# Tuning a nanobody against S-adenosylmethionine decarboxylase

The target is a bacterial S-adenosylmethionine decarboxylase proenzyme.

Target sequence: MNALGRQILVEFYHCNPRVLNDRDRIASAMGEAARLSGATVVEEVFHLFNPYGISGVVVIAESHLSIHTWPEYGYAAVDLFTCGEEILPEKAFEHLQKELGSESVSVMELKRGILEPKDKPLRHKPILPAEDTCGEAA

Starting nanobody, numbered sequentially along the chain: EVQLVESGGGLVQAGGSLGLSCSASGLPFRFYYLGWYRQAPGKQREFVARISYDGSTDYADTVKGRFTISRDNAKNTVYLQMNSLKPEDTAVYYCSSQLFNSPPYWGQGTLVTVSS

The two are predicted to dock like this:
């Protein structure tokens, strides 16, 4: 399939509620997950809500990895948008399952940027130098 | 709906070979650990082989060197090549798929009979 990238949606069920509300633990787990996948981390932002719950993003050279937690339900939603096949998302999600204490996960993968260029393959955006990203304009 | 469908079972003489396959649908296959288990009549289901999403493999001691597990992510299929078969390999063989530490999905099984 000719697509710019893919979005992977992961549901983490029956997580440890204490971990899901611990901003430093979540930030550390997400950053390590990104690194284990082979991604290059650019920036990290994590916010702890009142009375509970965390939203956060790890910006990576290949796009981003994000999380939302609901400690009251033992649930976390994680998504990864990435282009190319060089990173290993499986390593990120397996790590996150362990760190969150999740007993059950589900995964969905969607192709993004499905375009029909007449005579050319789709490309990542040109980012100079040494950067590997989705959506290269030809 | 997740479905795992085994095929390739049958009757084979001792010392022979048989190839099993398991076709998976309704799941993003590349993320899953895939495995084979077997159950002889009157016995508990036992581990045979497993292959990780990164291609790493693990085998029960009773089958090492004789059985080979492999996967084809493009075809959503896991294979078990069984060589040098023995009568004690007679069992119903079950395909499994497991997302990391989640409970596995199971196929319905395929019967392998090894005659002496």
């Amino acid at each position: 399939m000719n697509a710019l990238g893919r979005q992977i949606l992961v549901e983490f069920y029956h997580c440890n509620p204490r971990v899901l509300n611990d901003r430093d633990r979540i930030a550390s787990a997400m950053g390590e997950a990104a690194r284990l996948s082979g991604a290059t981390v650019v920036e990290e932002v994590f916010h702890l809500f009142n009375p509970y719950g965390i939203s956060g993003v790890v910006v990576i050279a290949e796009s981003h990895l994000s999380i939302h937690t609901w400690p009251e339900y033992g649930y976390a939603a994680v998504d990864l948008f990435t282009c190319g096949e060089e990173i290993l998302p499986e390593k990120a999600f397996e790590h996150l399952q362990k760190e969150l204490g999740s007993e059950s996960v589900s995964v969905m993968e969607l192709k993004r940027g499905i375009l029909e260029p007449k005579d050319k393959p789709l490309r990542h955006k040109p980012i100079l130098p040494a950067e590997d990203t989705c959506g290269e304009a030809a | 709906e997740v479905q795992l469908v085994e095929s390739g079972g049958g009757l084979v003489q001792a010392g022979g070979s048989l190839g099993l396959s398991c076709s998976a649908s309704g799941l993003p296959f590349r993320f899953y650990y895939l495995g084979w288990y077997r159950q002889a009549p009157g016995k508990q289901r036992e581990f045979v082989a497993r292959i990780s999403y990164d291609g790493s493999t693990d085998y029960a001691d009773t089958v090492k060197g004789r059985f080979t597990i492999s996967r084809d992510n493009a075809k959503n299929t896991v294979y078990l090549q069984m060589n040098s078969l023995k009568p004690e390999d007679t069992a119903v063989y079950y395909c499994s798929s497991q997302l990391f530490n989640s409970p596995p999905y199971w196929g319905q099984g395929t019967l392998v009979t090894v005659s002496s």

The structures here are computed rather than measured, so every effect on binding is a prediction.

## Round 1: F31M and L99V

With F31M and L99V, predicted binding weakens sharply. In the starting binder, our first template, F31 in CDR1 rests against target I8, E90, F93 and V107, while L99 in CDR3 lies along the target strand at V105, S106 and V107. The variant has no reliable pose. Trading away a ring and shortening a side chain may both loosen this largely hydrophobic fit.

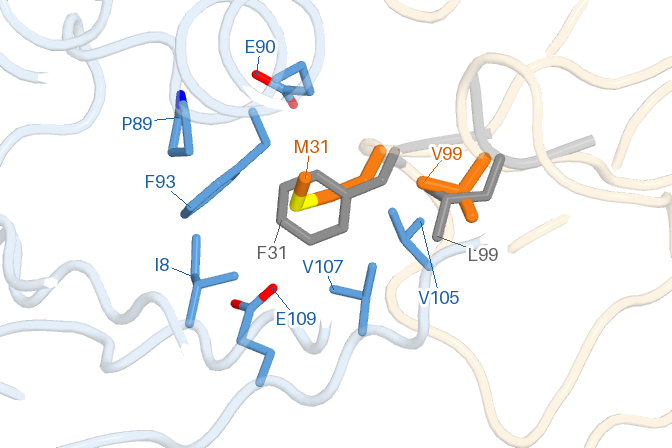
F31M and L99V near target I8, F93, V105 and V107, with old side chains in gray, new ones in orange and target residues in blue. The close-ups each come from a single predicted structure, whose polar contacts are dashed; the text follows the consensus of the predictions, so the two can differ.

## Round 2: F31K and Y53E

The binder bearing F31K and Y53E is predicted to engage the target far less tightly than the template does, and cannot be placed with confidence. Lysine brings a charge to the greasy patch that F31 covered. In CDR2, Y53 touched target E90 and hydrogen-bonded to E94, two acids likely to repel a glutamate. Either mutation could be responsible.

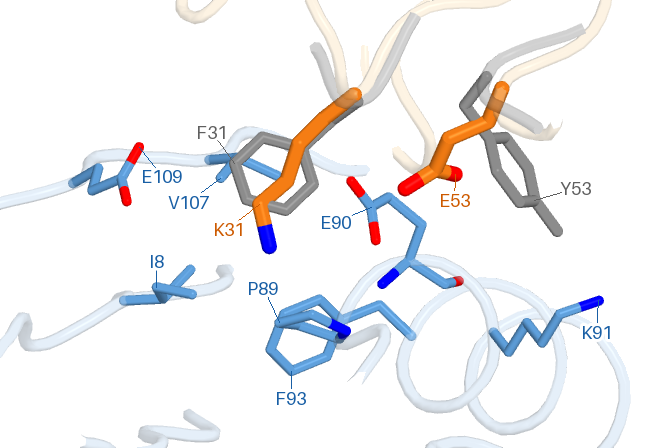
F31K and Y53E overlaid on the template's pose, near target I8, E90, K91 and F93.

## Round 3: F31Y and F100W

As a result of F31Y and F100W, predicted affinity is gained. Y31 keeps its ring against target I8, E90 and V107, gives up F93 and adds a hydrogen bond to E109. In CDR3, F100 touched E90, F93 and E94 on the target helix. The larger W100 leaves E90 but also reaches V10, V105 and V107 on the strands.

Nearby, binder R30 swaps its salt bridge with target E109 for one with E85. The added hydrogen bond and the wider hydrophobic contact could both help, and both mutations enter the template.

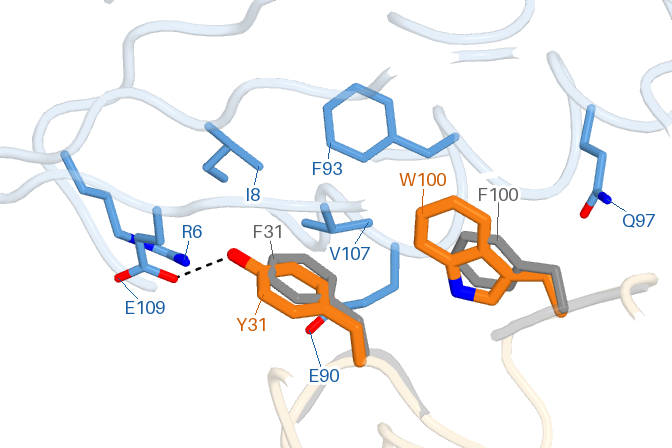
F31Y and F100W among target I8, E90, F93, V107 and E109.

## Round 4: Y53G

The model's verdict on Y53G is impaired binding. Y53 lay against target E90 and hydrogen-bonded to E94, whereas glycine makes no lasting contact. Small adjustments in CDR3 apparently cannot replace the tyrosine's hold on the acidic helix, so Y53 stays.

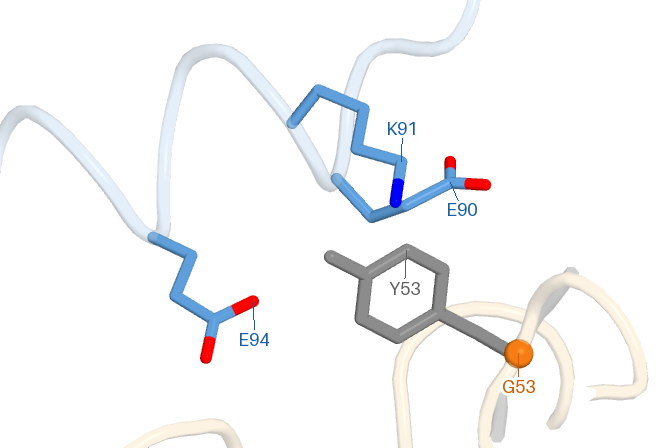
Y53G beside target E90, K91 and E94.

## Round 5: Y31W

With Y31W, computed binding falls steeply and no dependable pose emerges. Y31 fitted among target I8, E90 and V107 while bonding to E109. Tryptophan lacks the hydroxyl and is probably too wide for this spot.

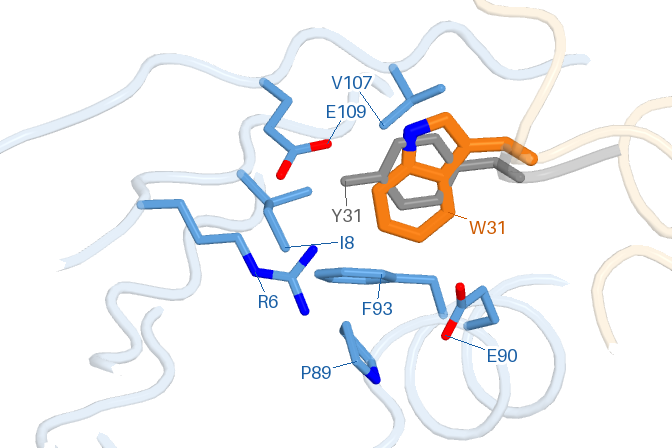
Y31W among target R6, I8, E90, V107 and E109.

## Round 6: P28V

The binder bearing P28V is predicted to grip the target more tightly than the template does. This CDR1 position touches target V107 before and after, so the differences lie elsewhere. Binder Y31 now packs against E109, L99 touches S106 and S102 bonds to the backbone of V105, though W100 loses V107.

Valine may let the loop settle better than rigid proline does, while keeping a hydrophobic contact. V28 joins the template.

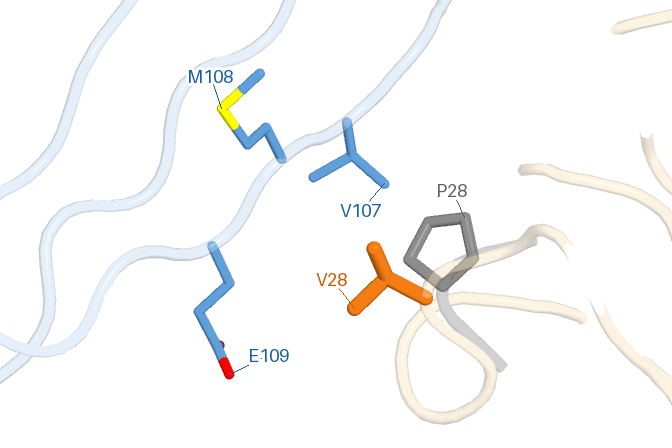
P28V next to target V107, M108 and E109.

## Round 7: Y31F

As a result of Y31F, a great deal of predicted affinity is lost. The ring still meets target I8, E90 and V107, but the tyrosine's hydrogen bonds to R6 and E109 disappear, as does its packing against E109. Binder R30 also loses its salt bridge to target E85.

Only a hydroxyl has been removed, which makes this good evidence that the group matters and that F31Y contributed in round 3.

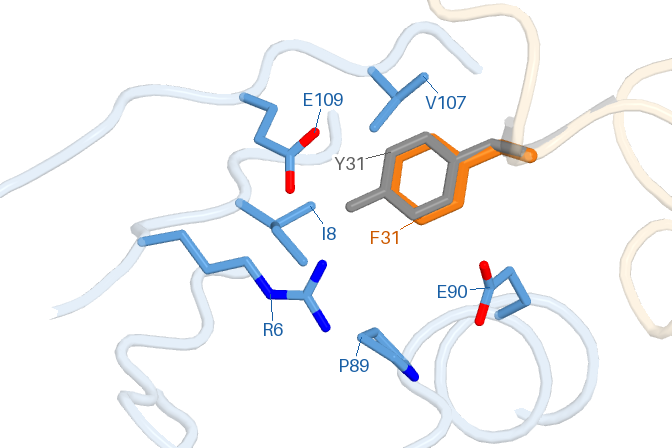
Y31F near target R6, I8, V107 and E109.

## Round 8: N101F and S102N

Modelling N101F and S102N gives improved binding. In CDR3, N101 offered only a backbone hydrogen bond to target Q97. F101 keeps it and lays a ring against E94, Q97 and K98, polar residues whose carbon stems can serve as a packing surface.

N102 preserves the serine's hydrogen bonds to target Q97 and the V105 backbone, and adds contact with S104. The credit cannot be divided, and both mutations are carried forward.

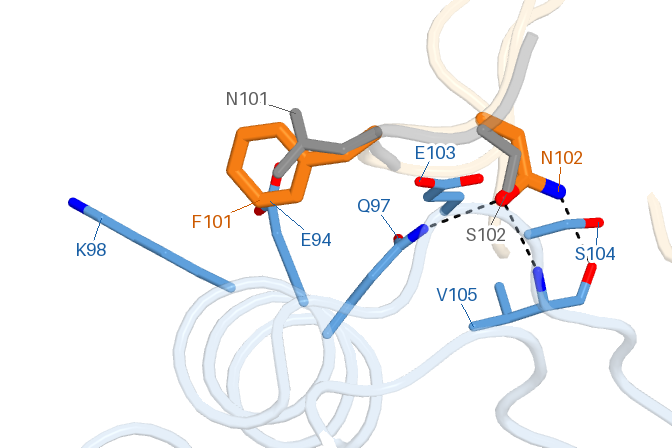
N101F and S102N beside target E94, Q97, K98, S104 and V105.

## Round 9: D54T and F101D

With D54T and F101D, predicted binding drops heavily, leaving no trustworthy pose. D54 in CDR2 only grazed target K91. F101D is the likelier culprit, since it removes the ring from the helix and puts a negative charge near target E94, but the two are not tested separately.

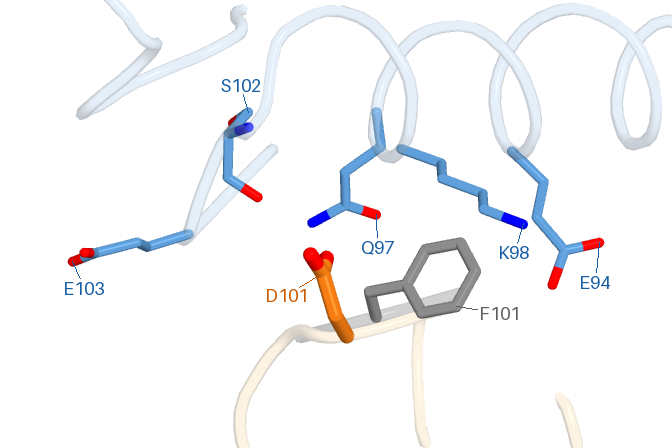
F101D overlaid on the template's pose, near target E94, Q97 and K98.

## Round 10: Y33F

The binder bearing Y33F is expected to hold the target less tightly than the template does. This CDR1 ring still touches target E94, but its hydrogen bond to that residue is gone. No other contact changes, so the hydroxyl appears to earn its place.

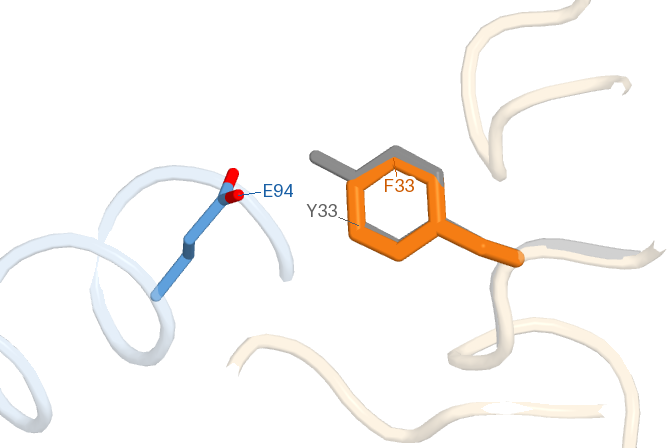
Y33F beside target E94.

## Round 11: F101Y and N102A

As a result of F101Y and N102A, computed affinity declines. Y101 reproduces the phenylalanine's contacts with target E94, Q97 and K98. A102, however, loses the hydrogen bonds to Q97 and V105 and the contact with S104, and only brushes the surface. That points to the alanine as the more probable cause.

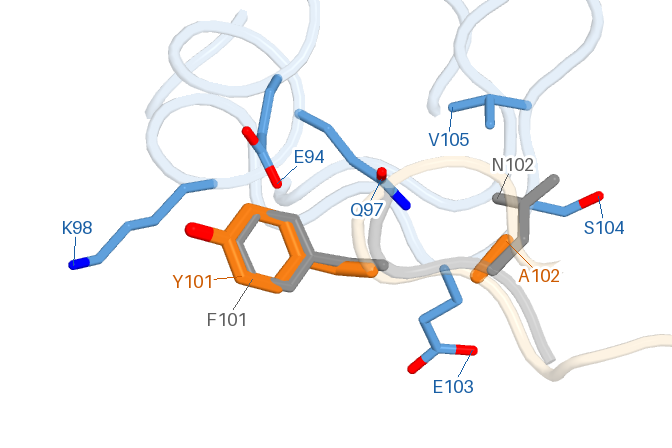
F101Y and N102A near target E94, Q97, K98, S104 and V105.

## Round 12: L99K and F101W

The prediction for L99K and F101W is severely impaired binding, with no convincing pose. L99 sat against target V105 and V107, poor neighbors for a charged lysine. Tryptophan may also be too bulky where F101 lay on the helix, though this pair cannot tell us.

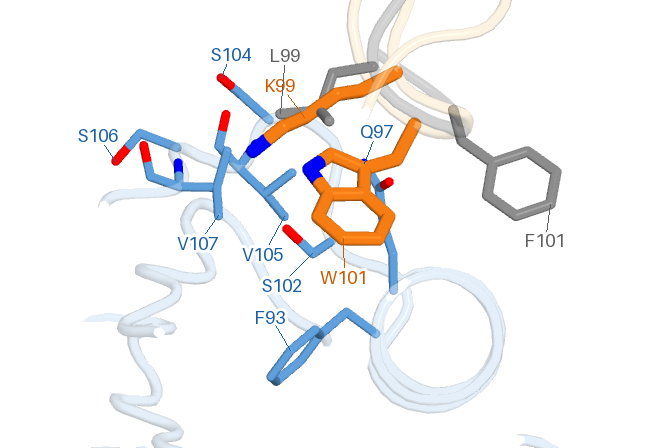
L99K and F101W overlaid on the template's pose, near target F93, Q97, V105 and V107.

## Round 13: R30P and N102I

With R30P and N102I, modelled binding is much weaker and the pose is uncertain. R30 in CDR1 formed salt bridges with target E85 and E90, despite sitting close to the like-charged R6. Proline cannot make these and may distort the loop. Isoleucine, meanwhile, lacks the amide that suited N102 to its polar contacts with target Q97 and the V105 backbone.

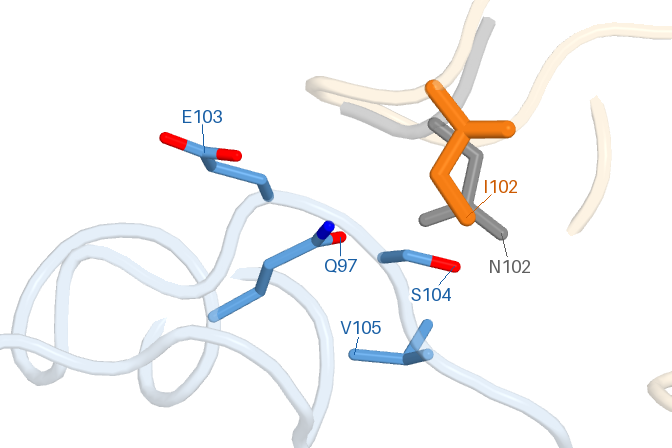
N102I overlaid on the template's pose, near target Q97, S104 and V105.

## Round 14: V28T

The binder bearing V28T is predicted to engage the target less tightly than the template does. Threonine has nearly the shape of valine, but swaps a methyl for a hydroxyl. The steady contact with target V107 vanishes, and binder Y31 stops packing against E109. Position 28 seems to prefer a nonpolar side chain.

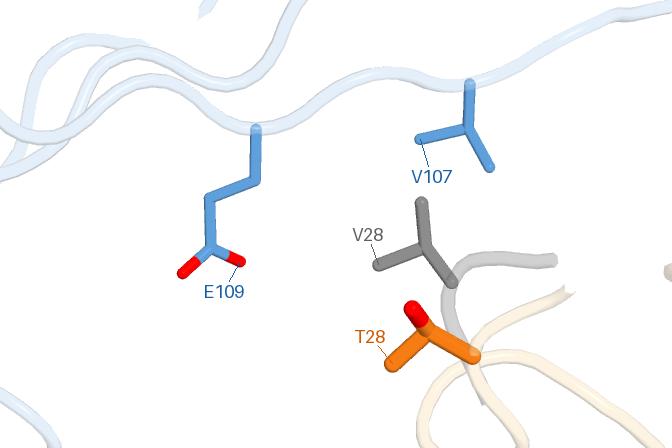
V28T beside target V107 and E109.

## Round 15: N102L

As a result of N102L, predicted affinity falls sharply, and the binder finds no reliable placement. Leucine is close to asparagine in size, but its side chain cannot hydrogen-bond where N102 met target Q97 and the V105 backbone. Serine and asparagine both bond here, while every variant with a nonpolar replacement fares worse, so polarity looks important.

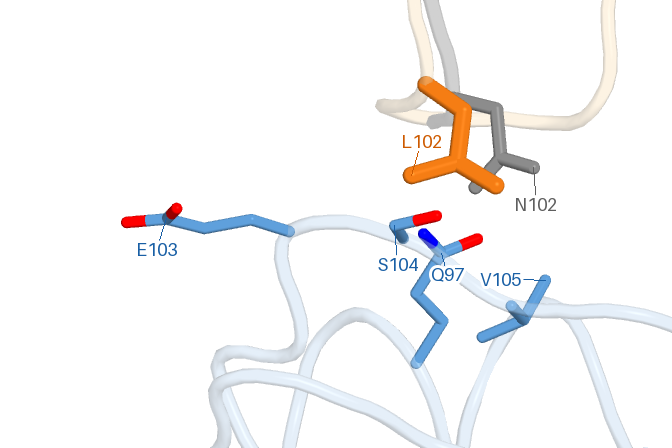
N102L overlaid on the template's pose, near target Q97, E103, S104 and V105.

## Round 16: V28T and Y31L

For V28T and Y31L, the model reports greatly impaired binding and no firm pose. T28 alone already gave up target V107. Leucine also removes the Y31 ring that lay against E90, V107 and E109, and the hydroxyl that bonded to E109. The larger loss than in round 14 suggests that Y31L adds a cost of its own.

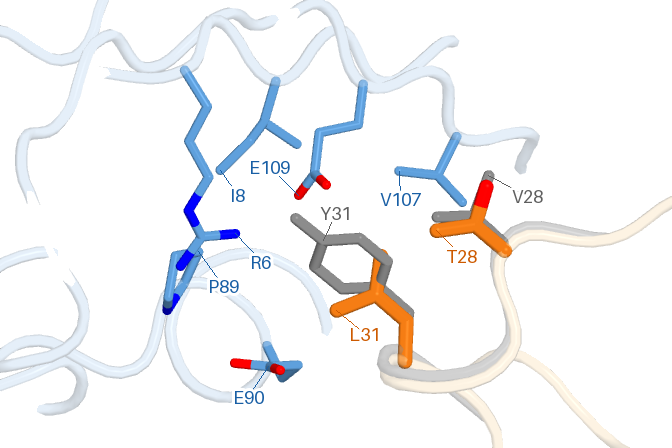
V28T and Y31L overlaid on the template's pose, near target E90, V107 and E109.

## Round 17: Y33F and F101M

With Y33F and F101M, predicted binding weakens greatly. F33 again lacks the hydrogen bond to target E94. M101 keeps the backbone bond to Q97 and still touches Q97 and K98, but no longer packs against E94. This is a bigger drop than Y33F alone produced, suggesting that a flexible chain covers the helix less well than a ring.

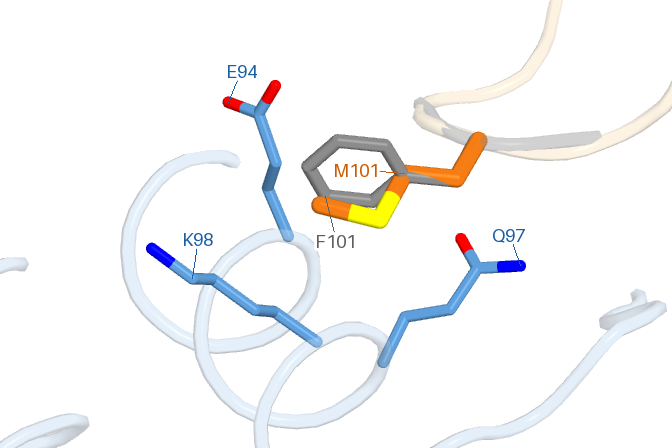
F101M beside target E94, Q97 and K98.

## Round 18: F101H

The binder bearing F101H is predicted to engage the target about as tightly as the template does. Histidine retains the contacts with target E94, Q97 and K98 and adds a hydrogen bond to the E94 backbone. Binder R30 also gains a salt bridge to E109, and W100 picks up E90 and V107. The contacts don't explain why these extras bring no clear benefit, and the template keeps F101.

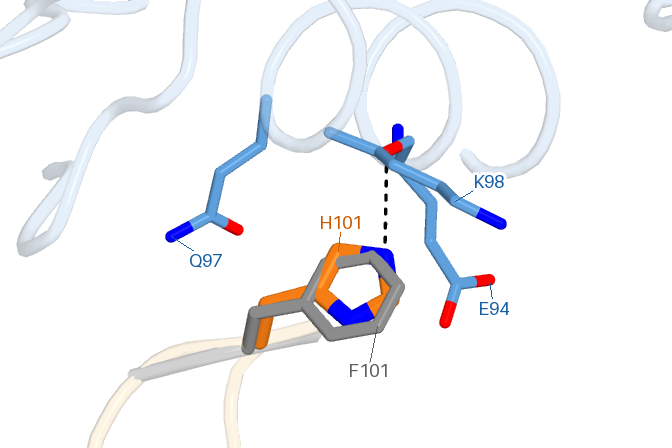
F101H beside target E94, Q97 and K98.

## What this target wants

The best design is the template from round 8, carrying P28V, F31Y, F100W, N101F and S102N. It has a confidently modelled interface and is predicted to bind far better than the starting nanobody.

Final sequence: EVQLVESGGGLVQAGGSLGLSCSASGLVFRYYYLGWYRQAPGKQREFVARISYDGSTDYADTVKGRFTISRDNAKNTVYLQMNSLKPEDTAVYYCSSQLWFNPPYWGQGTLVTVSS

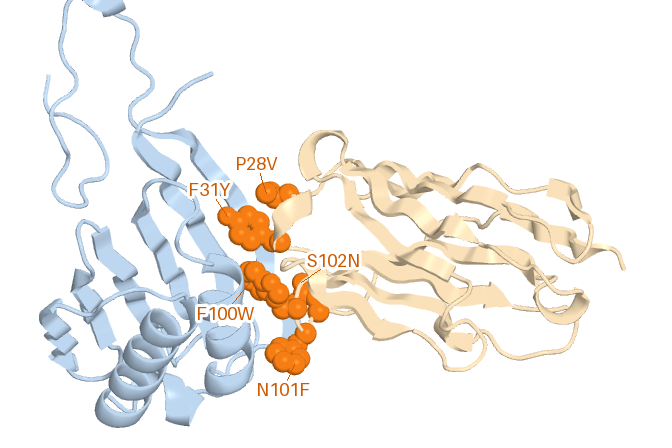
The final complex, with the target in pale blue, the binder in pale orange and the side chains that differ from the start as orange spheres.

The predictions favor a binder that covers the hydrophobic surface between the target's helix and strands. Binder W100 spans target V10, F93 and V105, with L99 against V105 and V107 and a nonpolar V28 on V107.

Around that core, they favor polar partners for the target's glutamates. Tyrosine at binder position 31 bonds to E109, tyrosines at 33 and 53 bond to E94, and R30 pairs with E85 and E90. Position 101 does well with a modest ring, phenylalanine or histidine, against the helix. Position 102 suits a small hydrogen-bonding side chain, such as asparagine, facing target Q97 and the V105 backbone.

The clearest things to avoid, on these predictions, are removing the hydroxyl at binder position 31 or 33, tryptophan at 31, glycine at 53, threonine at 28 and leucine at 102. Lysine on the hydrophobic patch and acids facing the helix glutamates also look unfavorable, though those appear only in paired mutations.